The starting design was a helical minibinder of 63 residues, for which modelling found no convincing placement on its target, a nuclear transport factor 2 family protein from Rhodobacterales. However plausible, the structures and binding effects described here were computed, not measured.

Target: MRDRVEEFLVRLSERFTEGDVDGIMDCLAMPTAVYFGADMIMLSTREEVAQLTAAYMGELEANGMTKGPLSLRELTVSEGGKITAVATARMADAEGTAVVLSRTKYFLREEDGCLKVELTEHSQVALEEDLIHAPLANLAI

Starting design: SVLEEIYEEAEDLRDLHPAFFERYSELKELAKNSGDKEELEKEIEEVKREFRKGFLRRWEERR

Predicted complex (target, then binder):
Amino acid sequence: MRDRVEEFLVRLSERFTEGDVDGIMDCLAMPTAVYFGADMIMLSTREEVAQLTAAYMGELEANGMTKGPLSLRELTVSEGGKITAVATARMADAEGTAVVLSRTKYFLREEDGCLKVELTEHSQVALEEDLIHAPLANLAI
Amino acid sequence: SVLEEIYEEAEDLRDLHPAFFERYSELKELAKNSGDKEELEKEIEEVKREFRKGFLRRWEERR
């Protein structure tokens, strides 16, 4: 299960970077929500997923950041195909210095042999005192 | 409340987001046509925040 979940999350992350909106939607239990603390972005249409993807990549580019590899930190598998996964990624500046740590908790379900993201909780921690960004927190949806 | 209706109508976790989206869309339409627009908008923002708490509670209950 761990290898399967890690592969799924890596693929989902790559689809965001590639702008593969249809591929992203195939990974989501639509409609779905992404939370940043108490704030929420609802994803219910292809257009909303496209806007989120574009804004995410635009924010990284605007700040000169690149997303590092996804690292699966925690995995809990329960009966009935309910899965909780925590993954991190380091965002690095043009010099390769990690400046933000992204931490994402995924609530996954297994449905007919397929994994789907049912809910996403996203958080970020600035690794430099003067640089605090939440790429997804600036989305107006 | 809107959230109580959502959680009563959704028999398992797979139905929570569809039920929430339906009610959320109804509240947005009411806000467009109401003289109480400001009050409804405040309720809508609170519903978004409170939905997460209810989802997590039901997740722990595995329904």
């Amino acid at each position: 299960m761990r290898d399967r979940v890690e592969e799924f999350l890596v693929r989902l992350s790559e689809r965001f970077t590639e702008g593969d909106v249809d591929g992203i939607m195939d990974c989501l239990a639509m409609p779905t929500a992404v939370y940043f603390g108490a704030d929420m972005i609802m994803l219910s249409t292809r257009e909303e997923v496209a806007q989120l993807t574009a804004a995410y990549m635009g924010e990284l580019e605007a700040n000169g950041m690149t997303k590092g590899p996804l690292s699966l930190r925690e995995l809990t598998v329960s009966e009935g195909g309910k899965i909780t996964a925590v993954a991190t990624a380091r965002m690095a500046d043009a010099e390769g210095t990690a400046v933000v740590l992204s931490r994402t908790k995924y609530f996954l379900r297994e449905e007919d042999g397929c994994l789907k993201v049912e809910l996403t909780e996203h958080s970020q921690v600035a690794l430099e005192e003067d640089l605090i960004h939440a790429p997804l927190a600036n989305l107006a949806i | 409340s809107v959230l109580e209706e959502i959680y009563e109508e959704a028999e398992d976790l797979r139905d929570l987001h569809p039920a929430f989206f339906e009610r959320y869309s109804e509240l947005k339409e009411l806000a467009k046509n109401s003289g109480d627009k400001e009050e409804l908008e405040k309720e809508i923002e609170e519903v978004k925040r409170e939905f997460r708490k209810g989802f997590l509670r039901r997740w722990e209950e595995r329904r």

## Positions 13, 52 and 59

The variant combining Leu13→His, Arg52→Trp and Trp59→Phe in the binder was predicted to lose affinity. Neither design docked reliably, so contacts offered no explanation, and the start remained the incumbent.

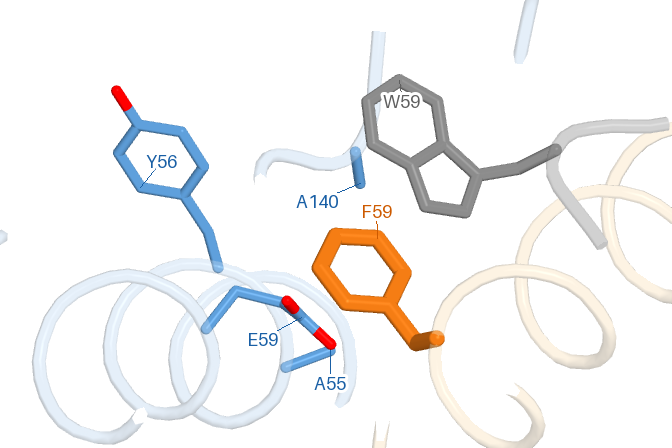
Trp59→Phe near target Ala55, Tyr56 and Glu59, with the old binder superposed on the new pose (old side chain gray, new orange, target blue). These views use one predicted model apiece and draw its polar contacts as dashes; the text follows the consensus of the predictions, so the two can differ.

## Positions 17, 21 and 52

Upon His17→Tyr, Phe21→His and Arg52→Asn, the modelled complex formed less readily. Again there was no dependable pose to interpret, and the substitutions were dropped.

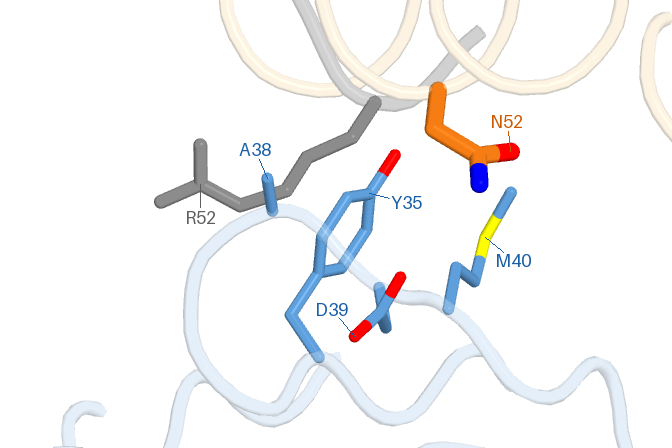
Arg52→Asn near target Tyr35, Asp39 and Met40, with the old binder superposed on the new pose.

## Positions 18, 21 and 62

Modelled together, Pro18→Ser, Phe21→Tyr and Arg62→Glu appeared to enhance binding greatly, and a defined pose emerged. In the binder's second helix, Ser18 grazed target Pro31, while Tyr21 lay against target Pro31, Met42, Ser44 and Glu48, hydrogen-bonding to the last. Glu62, in the binder's tail, formed a salt bridge with target Arg109, which an arginine might have repelled. Credit could not be divided, and all three were carried forward.

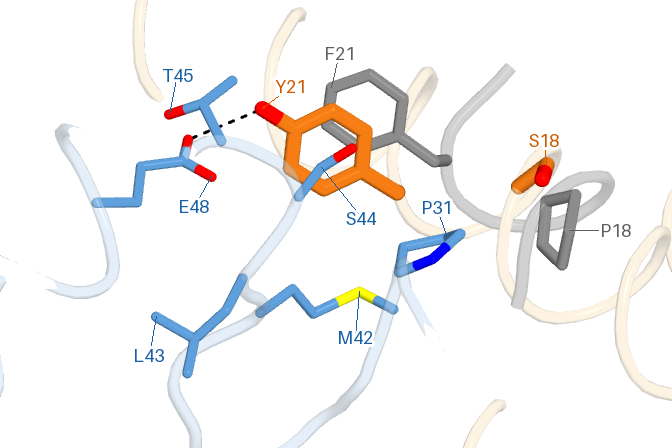
Phe21→Tyr and Pro18→Ser with target Pro31, Met42, Ser44 and Glu48.

## Position 17

Taken alone, His17→Thr was expected to bind more tightly, and it became the incumbent. The histidine had packed against target Pro31 and Thr32, with hydrogen bonds involving the Pro31 backbone and Glu118; threonine kept only the Pro31 packing. Binder Arg14 exchanged a salt bridge with target Glu111 for a hydrogen bond to the Met30 backbone. The smaller side chain may have let the helix settle better, though the contacts did not clearly explain the gain.

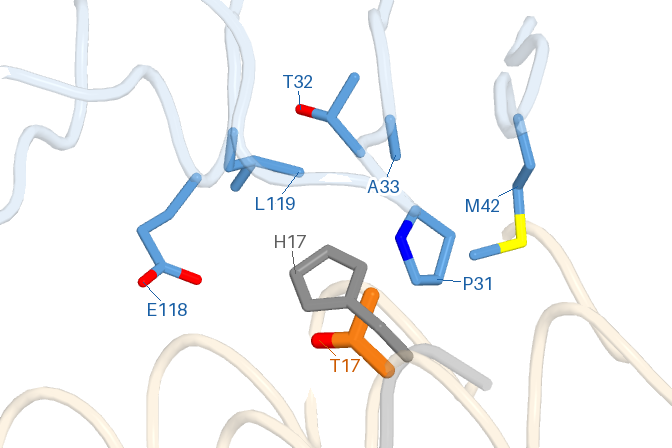
His17→Thr with target Pro31, Thr32 and Glu118.

## Position 21

Predicted affinity following Tyr21→Phe turned out lower, so tyrosine stayed. Without its hydroxyl, the ring left target Ser44 and Glu48 for Thr32 and Ala33, while binder Phe51 lost target Ala33 and Met42 and gained Leu119. The untethered ring may have intruded on the site of Phe51.

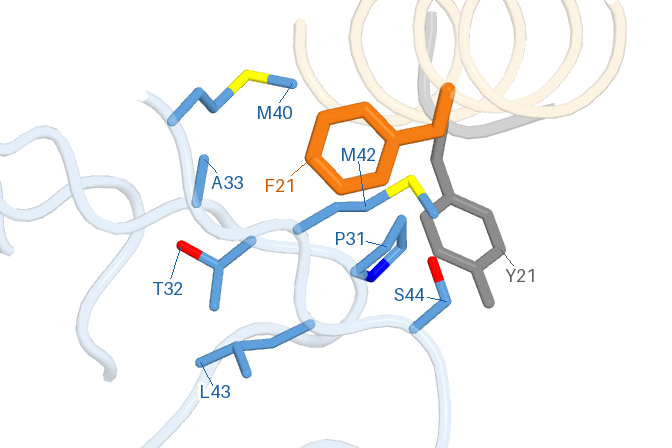
Tyr21→Phe with target Pro31, Thr32, Ala33 and Met42.

## Positions 21, 23 and 52

The Tyr21→His, Arg23→Tyr and Arg52→Glu variant was predicted to lose much of its affinity and was discarded. No reliable pose remained. Binder Arg23 had made no lasting contact, whereas Tyr21 and Arg52 both lay in the interface, but the responsible substitution could not be identified.

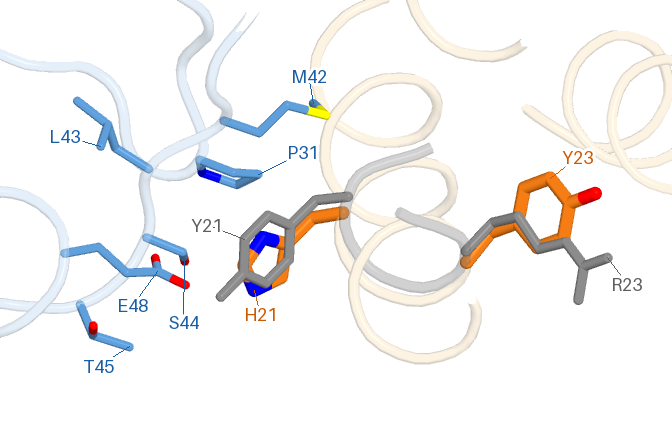
Tyr21→His and Arg23→Tyr laid onto the earlier pose, with target Pro31, Met42 and Glu48.

## Positions 28, 51 and 55

Upon Lys28→Phe, Phe51→Met and Phe55→Leu, the computed complex formed far less readily, and the incumbent stood. In the binder's third helix, Phe51 had packed against target Ala33, Tyr35 and Met42; methionine only brushed Tyr35 and Met40. Phe55 had covered target Phe107, Glu118 and Leu119; leucine reached only Leu119. Position 28 lost just a marginal contact with target Ile141, so the likelier cause was the removal of two broad rings from a largely hydrophobic sheet surface.

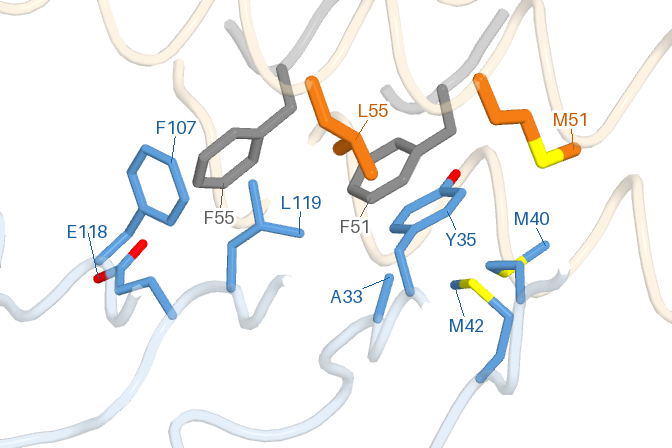
Phe55→Leu and Phe51→Met with target Ala33, Tyr35, Met42, Phe107 and Leu119.

## Position 52

Modelled alone, Arg52→Glu appeared to leave binding essentially unaffected and was not adopted. A salt bridge with target Glu121 gave way to neighbouring like charges, yet the packing and backbone hydrogen bond with target Tyr35 survived. Charge here seemed to matter little.

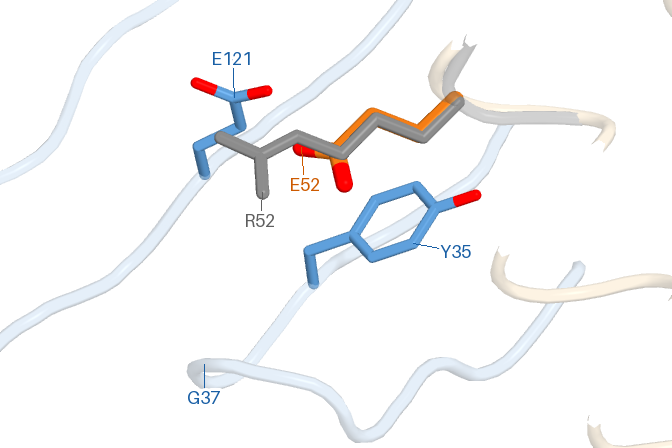
Arg52→Glu with target Tyr35, Gly37 and Glu121.

## Position 8

The Glu8→Arg variant was expected to bind about as tightly as the incumbent, which was retained. Neither side chain, on the binder's first helix, made steady contact with the target.

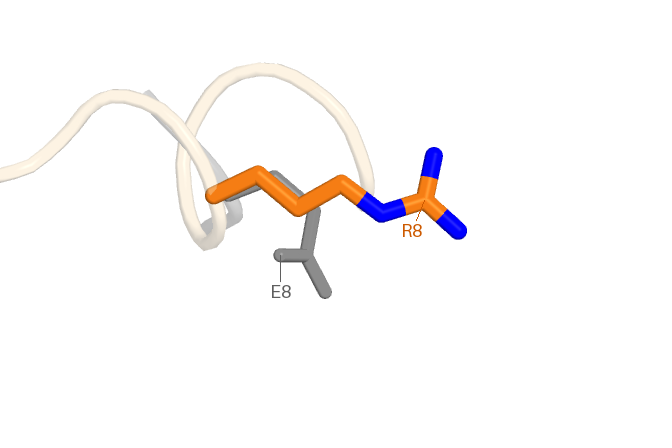
Glu8→Arg, with no target residue close enough to be drawn.

## Position 24

Computed affinity following Tyr24→Trp was about the same, and tyrosine was kept. Both rings, on the second helix, rested on target Met40 and Met42. The larger indole also reached target Ile41, to no evident benefit.

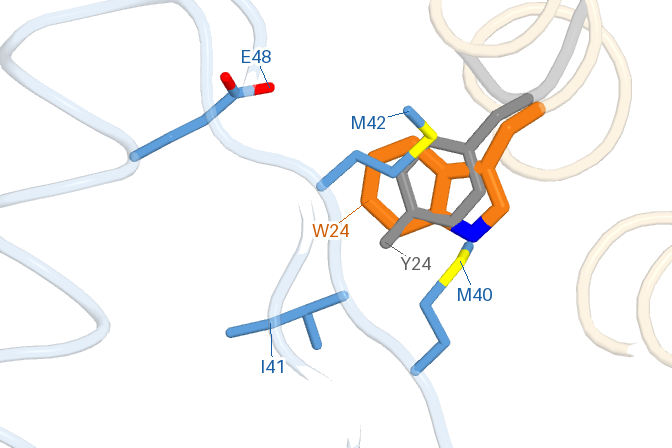
Tyr24→Trp with target Met40, Ile41 and Met42.

## Positions 21, 28 and 56

The Tyr21→Arg, Lys28→Gln and Leu56→Val variant was predicted to lose affinity and was set aside. Arg21 formed a salt bridge with target Glu48 and a hydrogen bond to Ser44, but left Pro31. Val56 still packed on target Phe107, and Gln28 made no steady contact. The new polar bonds may not have repaid the lost packing, although no substitution was isolated.

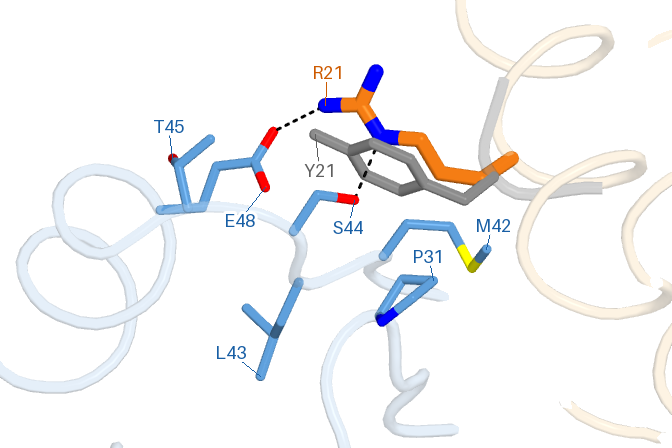
Tyr21→Arg with target Pro31, Met42, Ser44 and Glu48.

## Positions 21, 51 and 55

Upon Tyr21→Asn, Phe51→Pro and Phe55→Arg, the modelled complex formed far less readily, and the variant was rejected. With three interface rings removed, it had no trustworthy pose. Proline could also have distorted the third helix, and arginine would have brought charge to the patch around target Phe107 and Leu119.

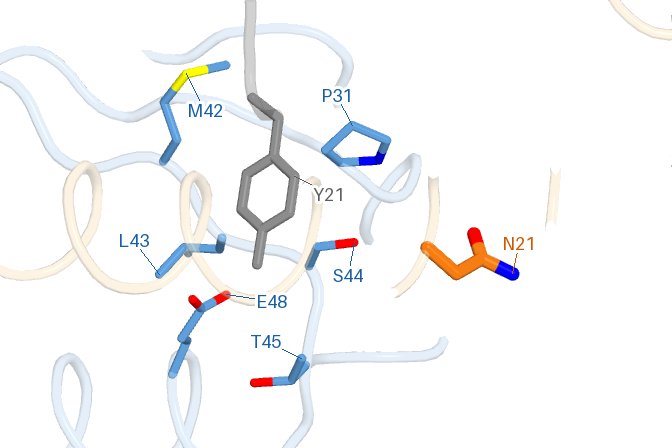
Tyr21→Asn laid onto the earlier pose, with target Pro31, Met42 and Glu48.

## Position 59

In the model, Trp59→Met appeared to impair binding, so tryptophan was retained. Methionine, late in the third helix, still packed on target Lys82 and Phe107, but the backbone hydrogen bond to Lys82 disappeared. So did the bonds from binder Glu62 to target Arg109 and from binder Arg14 to target Met30, with Arg14 moving near Arg109 and Glu111. The rigid indole may have steadied this end of the interface.

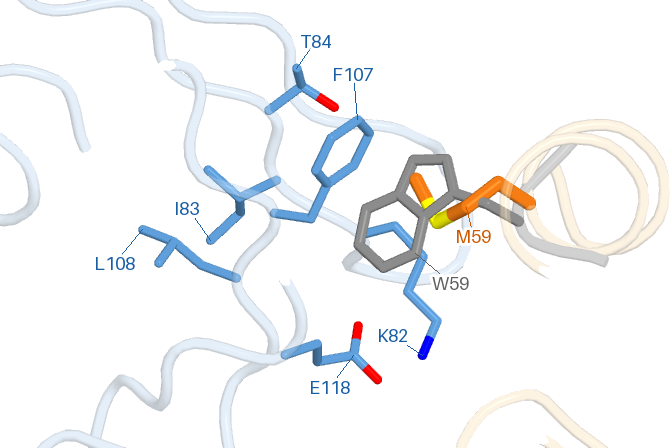
Trp59→Met with target Lys82 and Phe107.

## Position 21 revisited

Taken alone, Tyr21→Ala was expected to bind about as tightly as the incumbent, and it was not taken up. Alanine kept target Pro31 and Met42 but lost Ser44 and Glu48, while binder Phe51 and Trp59 gained target Leu119 and Leu108, respectively. The Glu48 hydrogen bond was thus apparently dispensable. Unlike phenylalanine, alanine left the existing contacts of Phe51 intact, which may explain their different outcomes.

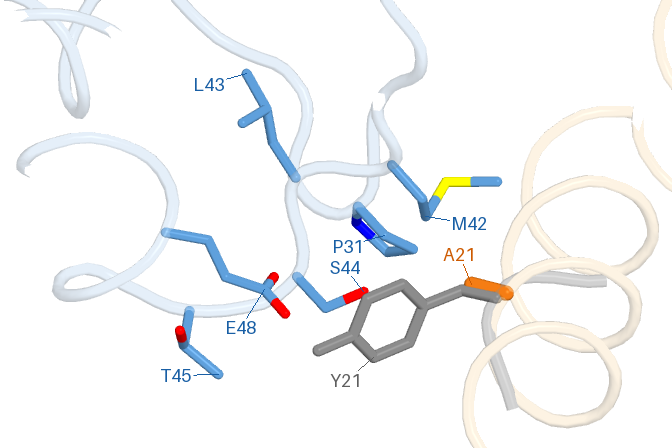
Tyr21→Ala with target Pro31, Met42, Ser44 and Glu48.

## Position 62

Predicted affinity following Glu62→Gln was essentially unchanged, and glutamate remained. The neutral amide lost the salt bridge with target Arg109, while the backbone hydrogen bond with target Lys82 persisted, suggesting that the bridge contributed little.

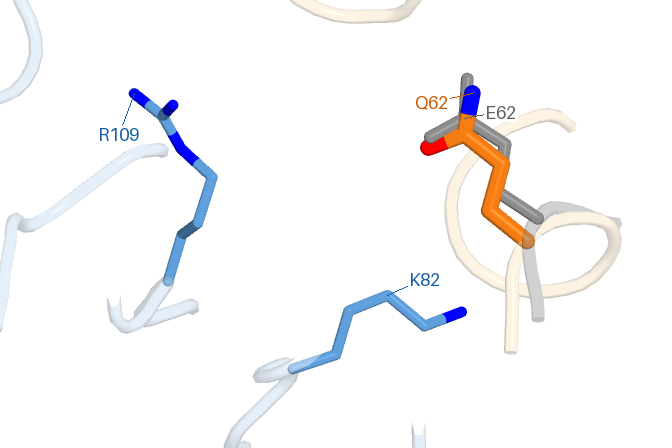
Glu62→Gln with target Lys82 and Arg109.

## Positions 14, 21 and 63

The Arg14→Lys, Tyr21→Trp and Arg63→Met variant was predicted to lose a great deal of affinity and was not kept. Lys14 gave up target Ala29 and the Met30 backbone, only skimming Arg109 and Glu111. Trp21 kept target Pro31, Met42 and Ser44 but lost Glu48, while the terminal Met63 settled against target Thr76, Ser78 and Lys82. Either the loss of the arginine's anchorage or the bulk of the indole could have been responsible.

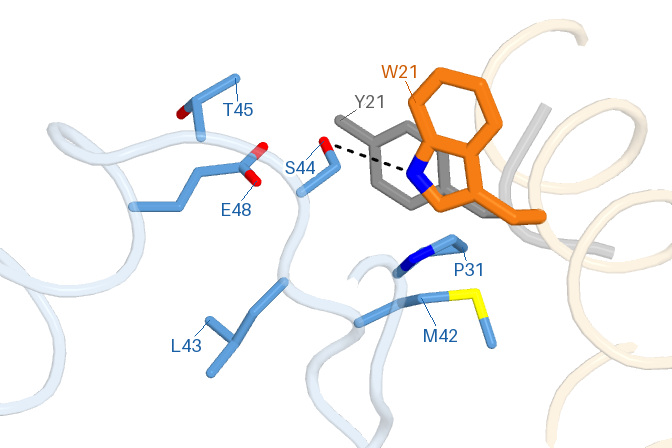
Tyr21→Trp with target Pro31, Met42, Ser44 and Glu48.

## Positions 48, 51 and 52

Upon Lys48→Gln, Phe51→Tyr and Arg52→Pro, the computed complex formed far less readily, and the incumbent was retained. Binder Lys48 had packed on target Asp39 and Met40 and made a backbone hydrogen bond with Tyr35. The pose now shifted: Gln48 and Tyr51 had no steady contacts, and Pro52 only grazed target Tyr35 and Ala38. A proline within the helix, or a hydroxyl in a hydrophobic site, might have dislodged the binder.

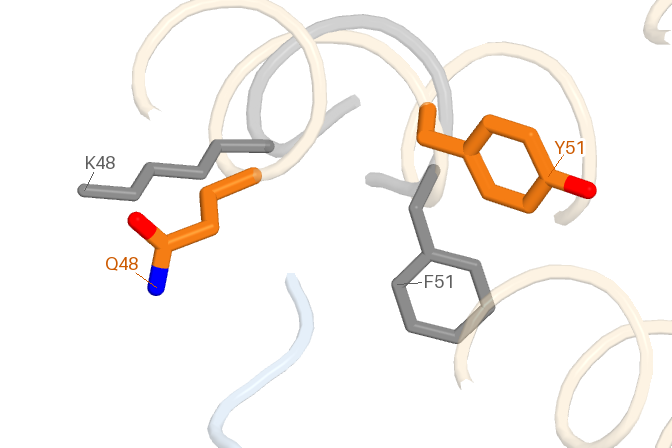
Phe51→Tyr and Lys48→Gln, with the old binder superposed on the new pose and no target residue close enough to be drawn.

## The resulting design

The best design carried His17→Thr, Pro18→Ser, Phe21→Tyr and Arg62→Glu. It was predicted to bind far better than the start, through a confidently modelled interface.

Final design: SVLEEIYEEAEDLRDLTSAFYERYSELKELAKNSGDKEELEKEIEEVKREFRKGFLRRWEEER

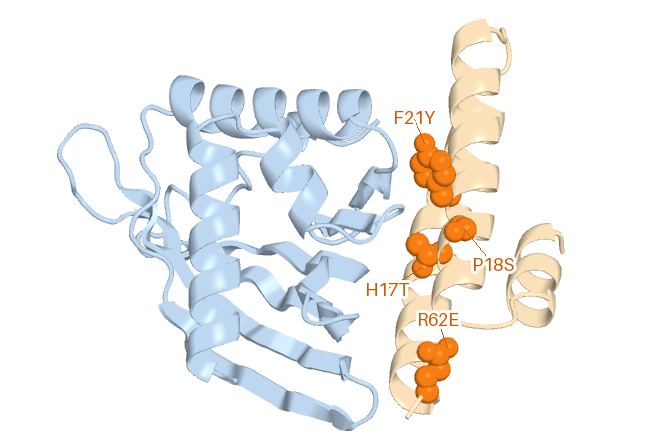
The whole final complex, with the target pale blue, the binder pale orange and side chains that differ from the start as orange spheres.

The predictions favored a binder that covered the target's sheet with aromatic side chains: Phe51 on target Ala33, Tyr35 and Met42, Phe55 on Phe107 and Leu119, and Trp59 on Lys82 and Phe107. Of these, only Trp59 was tested alone. Binder Lys48 and Arg52 held target Tyr35 through backbone hydrogen bonds, and either tyrosine or tryptophan at position 24 suited target Met40 and Met42.

Around target Pro31, the models preferred threonine to histidine at binder position 17, and tyrosine or alanine to phenylalanine at 21, with Arg14 nearby bonding to the target backbone. They were largely indifferent to the salt bridges at 52 and 62 and to the charge at 8. They disfavored methionine at 59, as well as the combined substitutions that removed the rings at 51 and 55 or put proline in the third helix.